A lone tryptophan, set in a loop beside a group of acidic residues, marks one end of the binding site on this DUF2691 family protein from Bacteroidales. From there the site runs across several strands and onto a set of helices. The binder is a 68-residue miniprotein that meets it with two helices and the loop between them. Every structure and every effect on binding described here is predicted by computation, not measured.

Target: MQNLRSIMMKNRLQFLLRKNAGKQHLEIYQEEVSKLVIGKDIKVMSLEESDMILKMISDNMLFEQSNLAWSAKQIPFQDKHILKKIISDIQLKYDDIVYMQIKNSDICGLALLDRIDMFNVSFHYEDDSSGLITFYDKSLTNMLVVDFYEEWNEYFYDIEIHGKQWSYLVL

Starting binder: MRSPEEREEFLRALRENFREFLEALRELFRDFMENYGPDDFPLYRHFYWEIQLKYGLKFKRIMRRYLQ

This is the structural model for those sequences.
């Protein structure tokens, strides 16, 4: 009984510390999310709900990782047509929420989009350390990865799509 | 293949990517030990996989640039 209570108190304190770290970043995080989402309705999940979703993704996606179905590489940043078409193709057959993960989602929580076409494809990302943007469907078995990066003073992005439902919808 | 200078740049890029990958893993492990409980192992596993994805993408870009 004492060991369990002590462990529970330590776990609660550790979570609170991480939540406090997220709170210090939250204003900046919400600004970053707002740049990536069309409109004013910014939804950021609680850290409790976000942790639950990420744990479920971990359980689901480990079994699906080898099922990469589609990728495109080294797309010039100004050529947003490819990304726009992928978003549109997914939206046409999947009209439900998506979870969006970006830098600091681990301490601030996942962003929640009502539809994947709320993603602002005109986003210009300048921070190399946080260029990875990941979307998950409600079932947590499909994933869209968009990785923005700079090489030789030019900006590019890579796209990967994982999961059977979303991979069957792409070009 | 390209010039000796480009070969050295390729090797340097590979080493730096691997160094950054290991440092990211080390930092994740430290955060897990300090800021997470035992019931959070699936969360640690998720972030480990995300690091592998990020640096795997960077590795593929380096290979494309120098080895075609």
């Amino acid at each position: 009984m004492q060991n369990l209570r002590s462990i529970m108190m330590k776990n609660r304190l550790q979570f609170l510390l991480r939540k406090n770290a997220g709170k210090q970043h939250l204003e900046i995080y919400q600004e970053e999310v707002s740049k990536l989402v069309i409109g004013k309705d910014i939804k950021v999940m609680s850290l409790e709900e976000s942790d639950m979703i990420l744990k479920m993704i971990s359980d689901n996606m480990l079994f699906e990782q080898s099922n990469l179905a589609w990728s495109a590489k080294q797309i010039p940043f100004q050529d947003k047509h490819i990304l726009k078409k992928i978003i549109s193709d997914i939206q046409l057959k999947y009209d439900d929420i998506v979870y969006m993960q970006i830098k600091n989602s681990d301490i601030c929580g996942l962003a929640l989009l009502d539809r994947i076409d709320m993603f602002n494809v005109s986003f210009h990302y300048e921070d190399d350390s946080s260029g990875l943007i990941t979307f998950y469907d409600k079932s947590l078995t499909n994933m869209l990865v968009v990785d923005f990066y700079e090489e030789w003073n030019e900006y590019f992005y890579d796209i990967e799509i994982h999961g059977k439902q979303w991979s069957y919808l792409v070009l | 293949m390209r010039s000796p200078e480009e070969r050295e740049e390729f090797l340097r890029a590979l080493r730096e990517n691997f160094r950054e990958f290991l440092e990211a893993l080390r930092e994740l492990f430290r955060d897990f030990m300090e800021n997470y409980g035992p019931d959070d192992f699936p969360l640690y596993r998720h972030f480990y996989w995300e690091i592998q994805l990020k640096y795997g993408l960077k590795f593929k870009r380096i290979m494309r640039r120098y080895l075609q």

Each round makes one mutation in the reference, the best design so far, which at first is the starting binder.

## Round 1: K54→Y

With K54→Y introduced, the binder's predicted affinity holds steady. The lysine, on the second helix, only grazes target S129 and L132, whereas the tyrosine rests against L132. Elsewhere, binder N35 and H46 pick up contacts with target Q14 and I57, while binder E34 loses its backbone hydrogen bond to Q14 and Y36 comes away from target R18. These gains and losses may simply cancel, and the lysine stays.

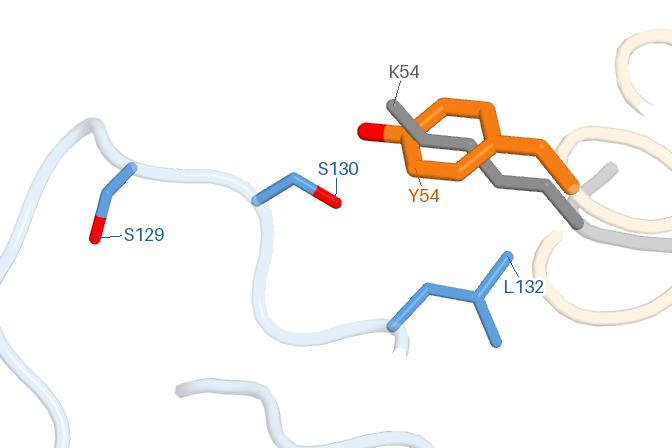
K54→Y beside target S129, S130 and L132, with the old side chain in gray, the new one in orange and target residues in blue. Dashes in these pictures mark polar contacts in a single prediction; the description keeps to bonds found in a majority of the models.

## Round 2: Y36→L

In models of the complex, the Y36→L variant binds far less favorably than the reference. Y36 sits in the binder's connecting loop and lies against target R18, a common pairing of an aromatic ring with arginine. With leucine, no reliable binding arrangement emerges, so there are no new contacts to inspect. The lost ring is one possible cause, although the previous variant gives up the R18 contact at no net cost.

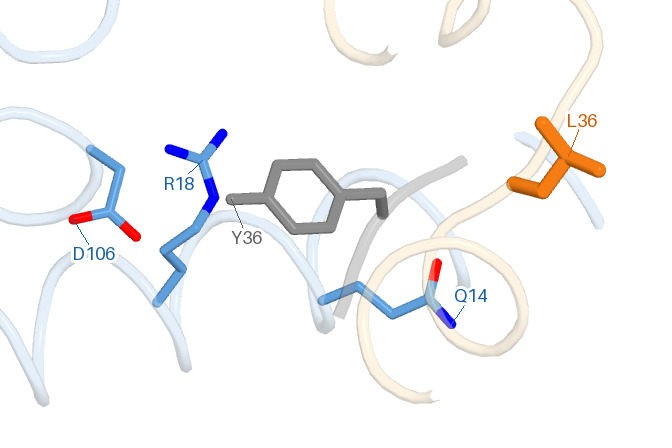
Y36→L overlaid on the reference pose, near target Q14, R18 and D106.

## Round 3: K54→P

Following K54→P, the binder is predicted to bind much more weakly, and it cannot be placed on the target with any certainty. The lysine contributes little direct contact and tyrosine replaces it comfortably, so the likely trouble is the backbone. Proline lacks an amide hydrogen and tends to kink a helix, here the one that carries most of the interface.

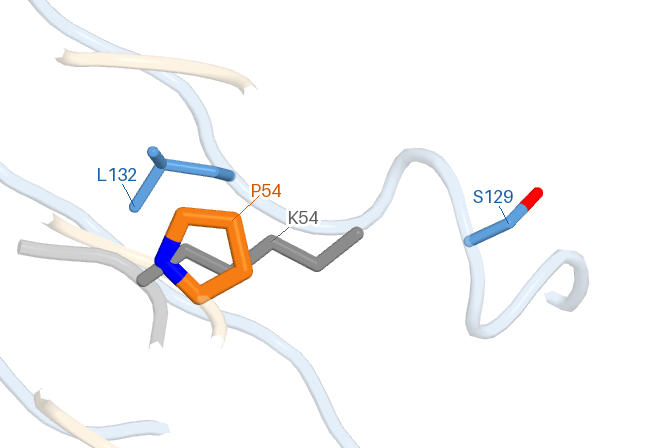
K54→P superimposed on the reference pose, with target S129 and L132.

## Round 4: R61→V

The likely effect of R61→V is that binding gets much weaker. From the second helix, binder R61 forms salt bridges with target D147 and D158 and leans on Y149. Valine has neither the charge nor the reach to engage those strand aspartates, which plausibly explains why the variant finds no convincing fit.

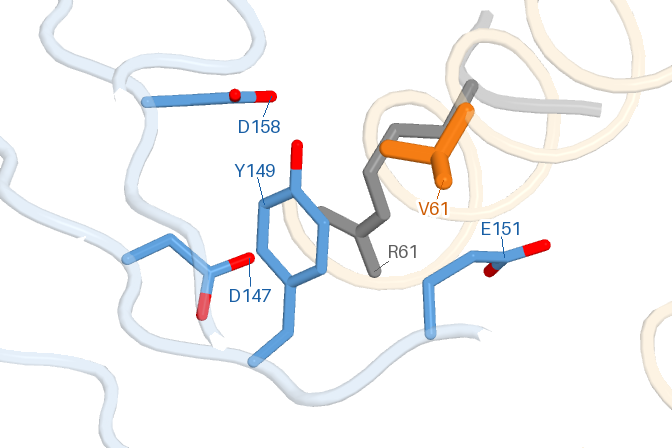
R61→V among target D147, Y149, E151 and D158.

## Round 5: Y36→F

Following Y36→F, the target is expected to be bound far worse than by the reference, and the binder's placement becomes uncertain. Phenylalanine keeps the ring that lies on target R18 and lacks only the hydroxyl. Taken with the leucine result, this suggests that hydrophobic bulk is not enough at this loop position. The hydroxyl has no identified partner on the target, however, so the contacts do not explain the loss.

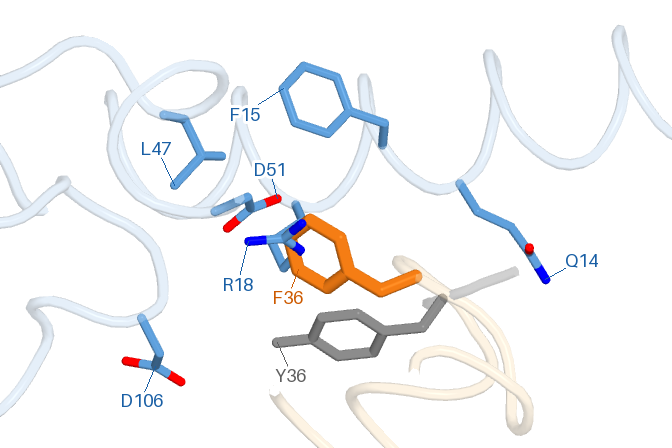
Y36→F laid onto the reference pose, with target Q14, F15, R18, D51 and D106 nearby.

## Round 6: L53→A

With L53→A, predicted affinity falls sharply. Binder L53 reaches from the second helix to V145 on a target strand, and the alanine variant has no dependable docked structure. Alanine suits a helix well, so the more probable cause is the gap left where leucine covers a hydrophobic surface.

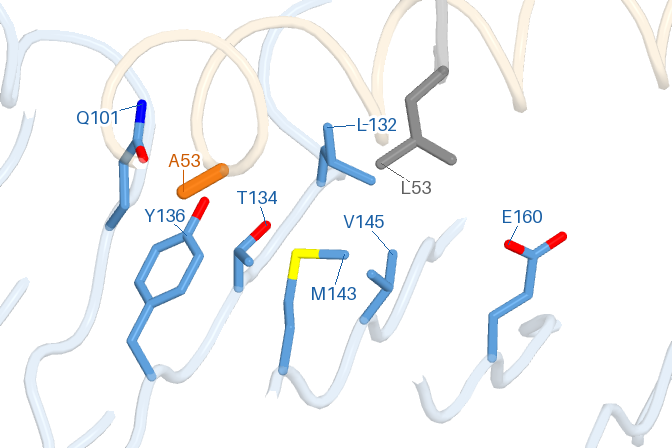
L53→A placed on the reference pose, facing target L132, M143 and V145.

## Round 7: R61→I

With R61→I introduced, computed affinity drops steeply, and the complex cannot be modelled reliably. Isoleucine offers more surface than valine for target Y149, but it likewise cannot form salt bridges with D147 and D158. Extra hydrocarbon appears to be no substitute for arginine's charge.

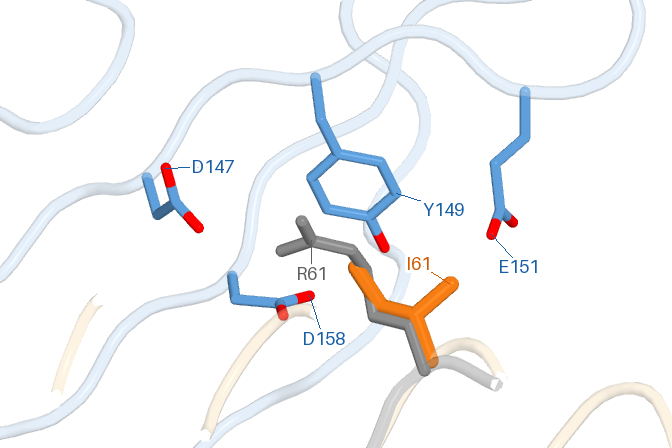
R61→I overlaid on the reference pose, beside target D147, Y149, E151 and D158.

## Round 8: Y66→D

The modelled Y66→D variant binds far less favorably than the reference and settles into no clear position. Binder Y66, near the end of the second helix, has no persistent contact with the target, so no lost interaction accounts for this. Aspartate might destabilize the binder itself, or bring unwelcome negative charge toward target E151, but both ideas are conjecture.

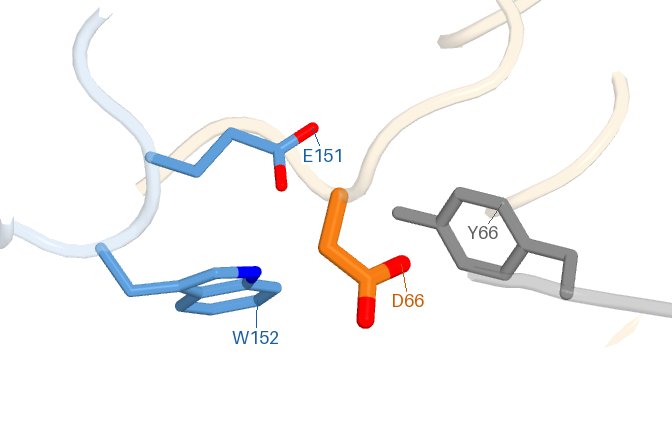
Y66→D superimposed on the reference pose, with target E151 and W152.

## Round 9: G37→W

Following G37→W, the binder is expected to hold the target much more weakly. G37 lies in the binder's loop and just brushes target N11 and Q14. With tryptophan there, the predicted arrangement is no longer trustworthy. The large ring may not fit so close to the target helix, or the loop may need a backbone shape that glycine adopts most easily.

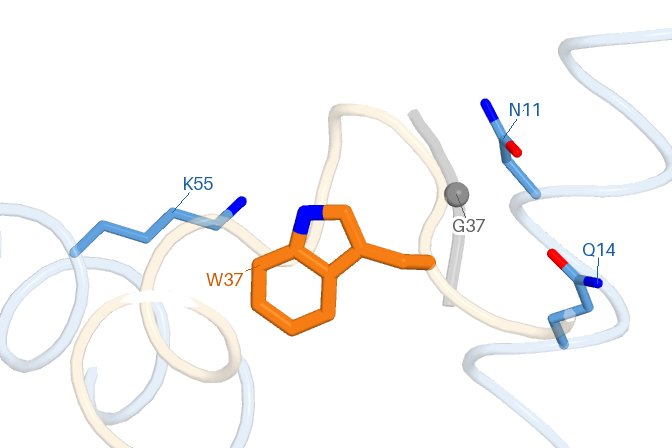
G37→W laid onto the reference pose, near target N11, Q14 and K55.

## Round 10: G37→P

The likely effect of G37→P is a large loss of binding, again without a credible model of the complex. Proline is much smaller than tryptophan but tightly restricts the backbone. Since glycine's contact with target N11 and Q14 is so slight, the two results together suggest that its value lies in letting the loop turn. The reference is still the starting binder.

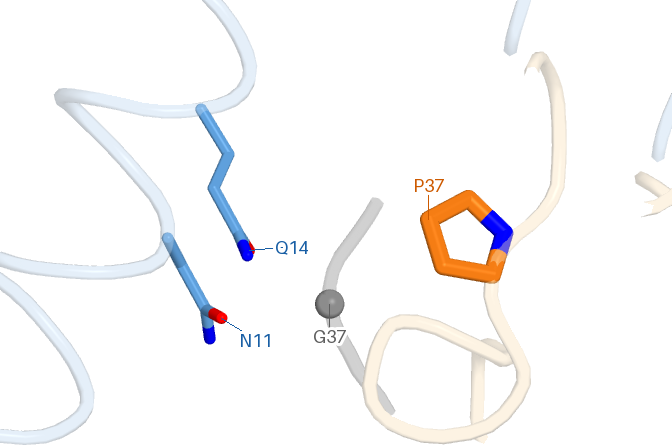
G37→P placed on the reference pose, next to target N11 and Q14.

## Round 11: E34→K

Following E34→K, the target is predicted to be bound better than by the reference. Position 34, at the end of the binder's first helix, makes a backbone hydrogen bond to target Q14 with either side chain. Elsewhere, binder K54 settles against target L132, and binder D31 comes close to target D106, a pairing of like charges.

The lysine makes no salt bridge to the target, so the contacts give no clear reason for the gain. A positive charge is generally favorable at a helix C-terminus, which may help. E34→K is carried forward.

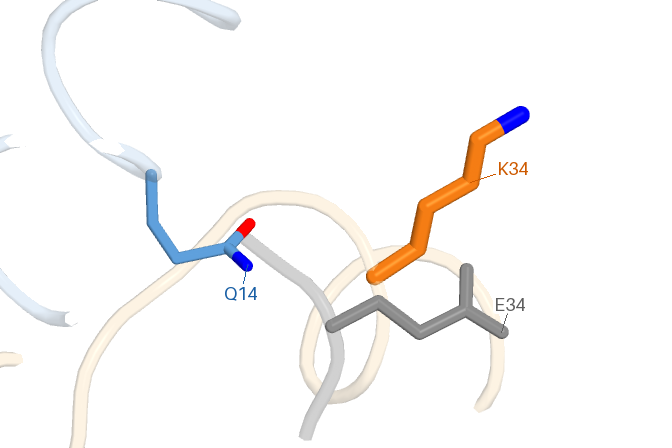
E34→K alongside target Q14.

## Round 12: L53→I

With L53→I, computed affinity stays about where it is. In the current reference, leucine touches target L132 and V145; isoleucine keeps L132 and trades V145 for M143. Set against the alanine result, this suggests that the patch needs a hydrophobic side chain of sufficient size but allows some variation in shape. Leucine is retained.

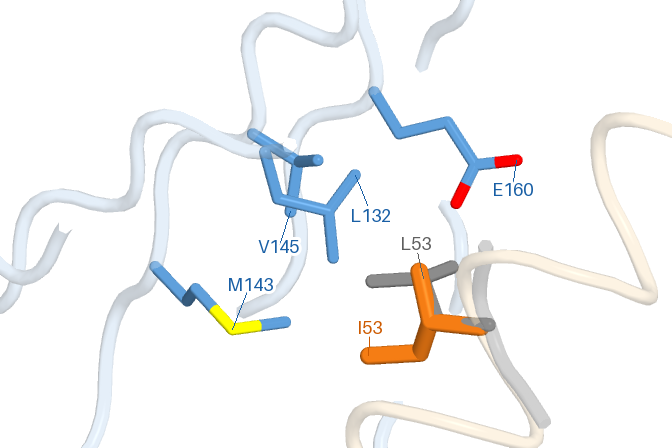
L53→I with target L132, M143, V145 and E160.

## Round 13: W49→G

With W49→G introduced, predicted affinity rises. The tryptophan, on the second helix, rests on target M143, while glycine gives up that contact and only skims target F63. Removing a large hydrophobic group and putting glycine in a helix would both normally carry a cost, and no new contact explains the benefit. Perhaps the bulky ring hinders the seating of the helix. The mutation joins E34→K in the reference.

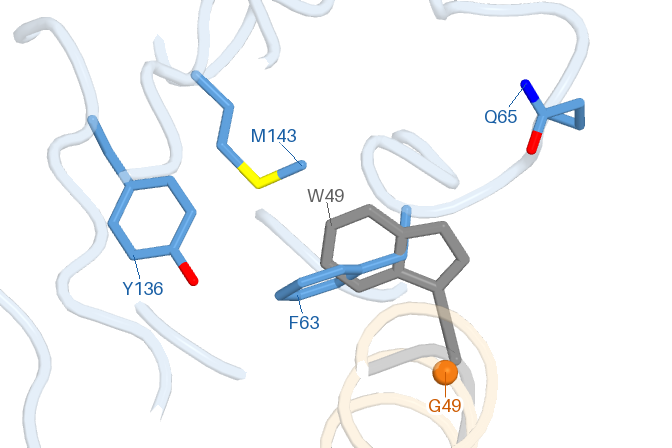
W49→G near target F63, Q65, Y136 and M143.

## Round 14: E50→R

In the modelled complex, the E50→R variant binds about as favorably as the reference. The glutamate, on the second helix, lies against target F63 and L132 and hydrogen-bonds to Q101. Arginine keeps the F63 contact and the Q101 bond, and adds hydrogen bonds to T134 and the backbone of L132 in place of packing on that leucine. Binder P38 also meets target N11, and binder H46 bonds to the backbone of target L54.

These target partners are uncharged, which may be why either charge serves, and the extra bonds may only repay the cost of stripping water from arginine. The glutamate stays.

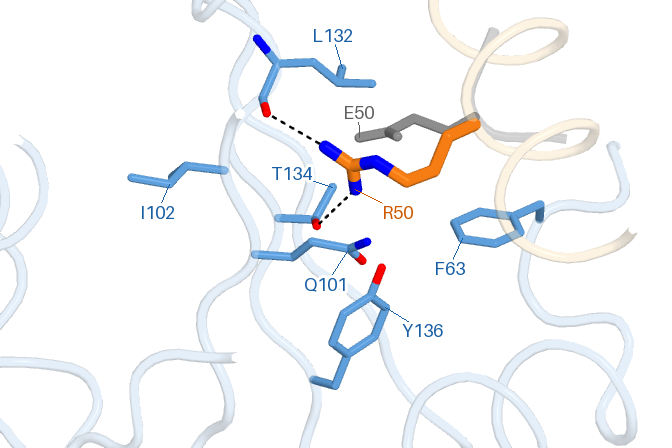
E50→R surrounded by target F63, Q101, L132 and T134.

## Round 15: N35→Y

Following N35→Y, the binder is predicted to bind more strongly. The asparagine, at the tip of the first helix, touches target R18 and makes a backbone hydrogen bond to Q14. Tyrosine spreads across L17, R18 and A21, and its backbone hydrogen bond is to R18. Binder M33 now supplies a backbone bond to Q14, and binder R45 gains contact with target M61. The broad ring probably helps by covering more of the target helix, and N35→Y enters the reference.

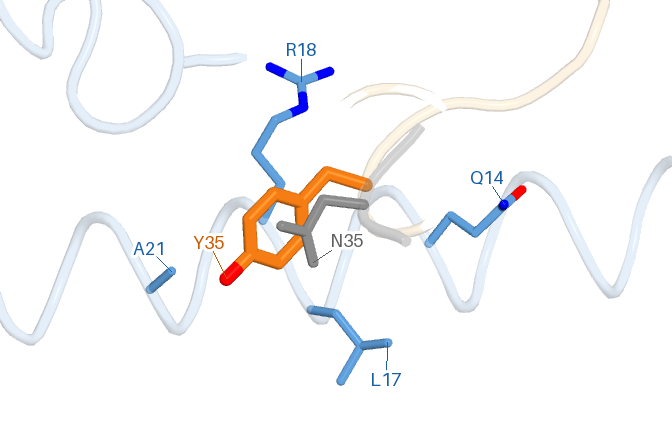
N35→Y against target Q14, L17, R18 and A21.

## Round 16: Y35→L

The likely effect of Y35→L is that binding gets much weaker. Tyrosine's contacts with target L17, R18 and A21 give way to a complex too uncertain to interpret. Lost coverage cannot be the whole explanation, since the smaller asparagine supports a stable arrangement. Asparagine and tyrosine both have flat side chains with polar ends, which may suit this spot better than a purely aliphatic branch.

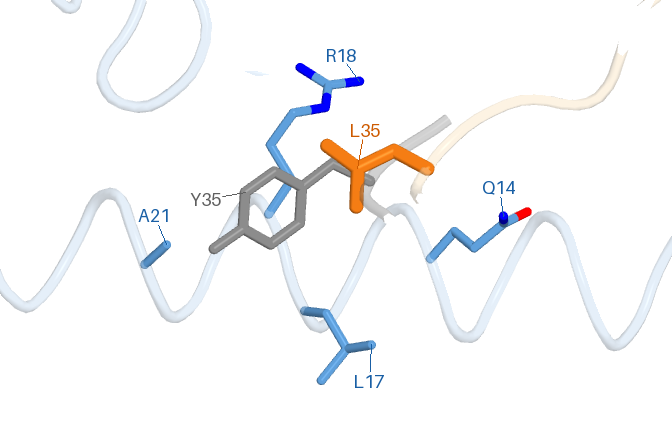
Y35→L overlaid on the reference pose, with target Q14, L17, R18 and A21.

## Round 17: R61→H

Following R61→H, the target is expected to be bound far worse than by the reference. Histidine keeps the contact with target Y149 and also touches E151, while binder R64 gains a hydrogen bond to target Q74. The salt bridges from position 61 to D147 and D158 both disappear, as one would expect of a shorter, mostly neutral side chain. All three replacements tried here therefore point to the need for arginine's reach and charge, and R61 stays.

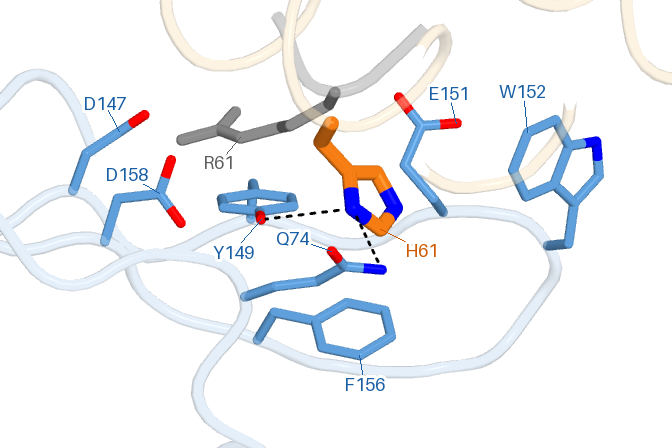
R61→H among target Q74, D147, Y149, E151 and D158.

## What the target asks of a binder

The best design overall carries E34→K/W49→G/N35→Y. It is predicted to bind far better than the starting binder, with a confidently modelled interface.

Final binder: MRSPEEREEFLRALRENFREFLEALRELFRDFMKYYGPDDFPLYRHFYGEIQLKYGLKFKRIMRRYLQ

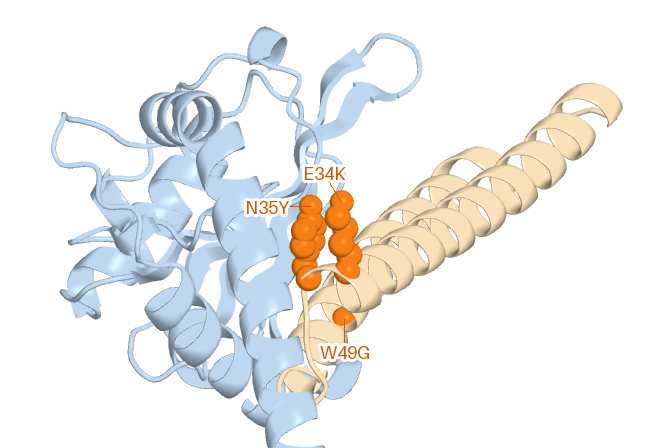
The whole final complex, with the target in pale blue, the binder in pale orange and the side chains that differ from the start as orange spheres.

At the acidic end of the site, the predictions favor long, positive side chains. Binder R61 bridges target D147 and D158, and valine, isoleucine and histidine all fall well short of it. Binder K60 and R64 add salt bridges to target E160 and D158, and binder R65 rests on target W152, though none of these three is tested.

In the middle, the predictions favor leucine or isoleucine at binder position 53, over the hydrophobic patch around target L132, and glycine over tryptophan at 49. Position 50 accepts glutamate or arginine as a partner for target Q101, and position 54 accepts lysine or tyrosine. Binder D40, P42, L43, R45, H46 and F47, also untested, engage the region around target L54, K55, S58 and D59.

Against the target helix bearing Q14 and R18, the predictions favor tyrosines at binder positions 35 and 36, with lysine at 34 and glycine at 37. They argue against leucine at 35 or 36, phenylalanine at 36, tryptophan or proline at 37, alanine at 53, proline at 54 and aspartate at 66. The results at 37 and 66 are a caution that a residue with little or no target contact can still matter greatly to predicted binding.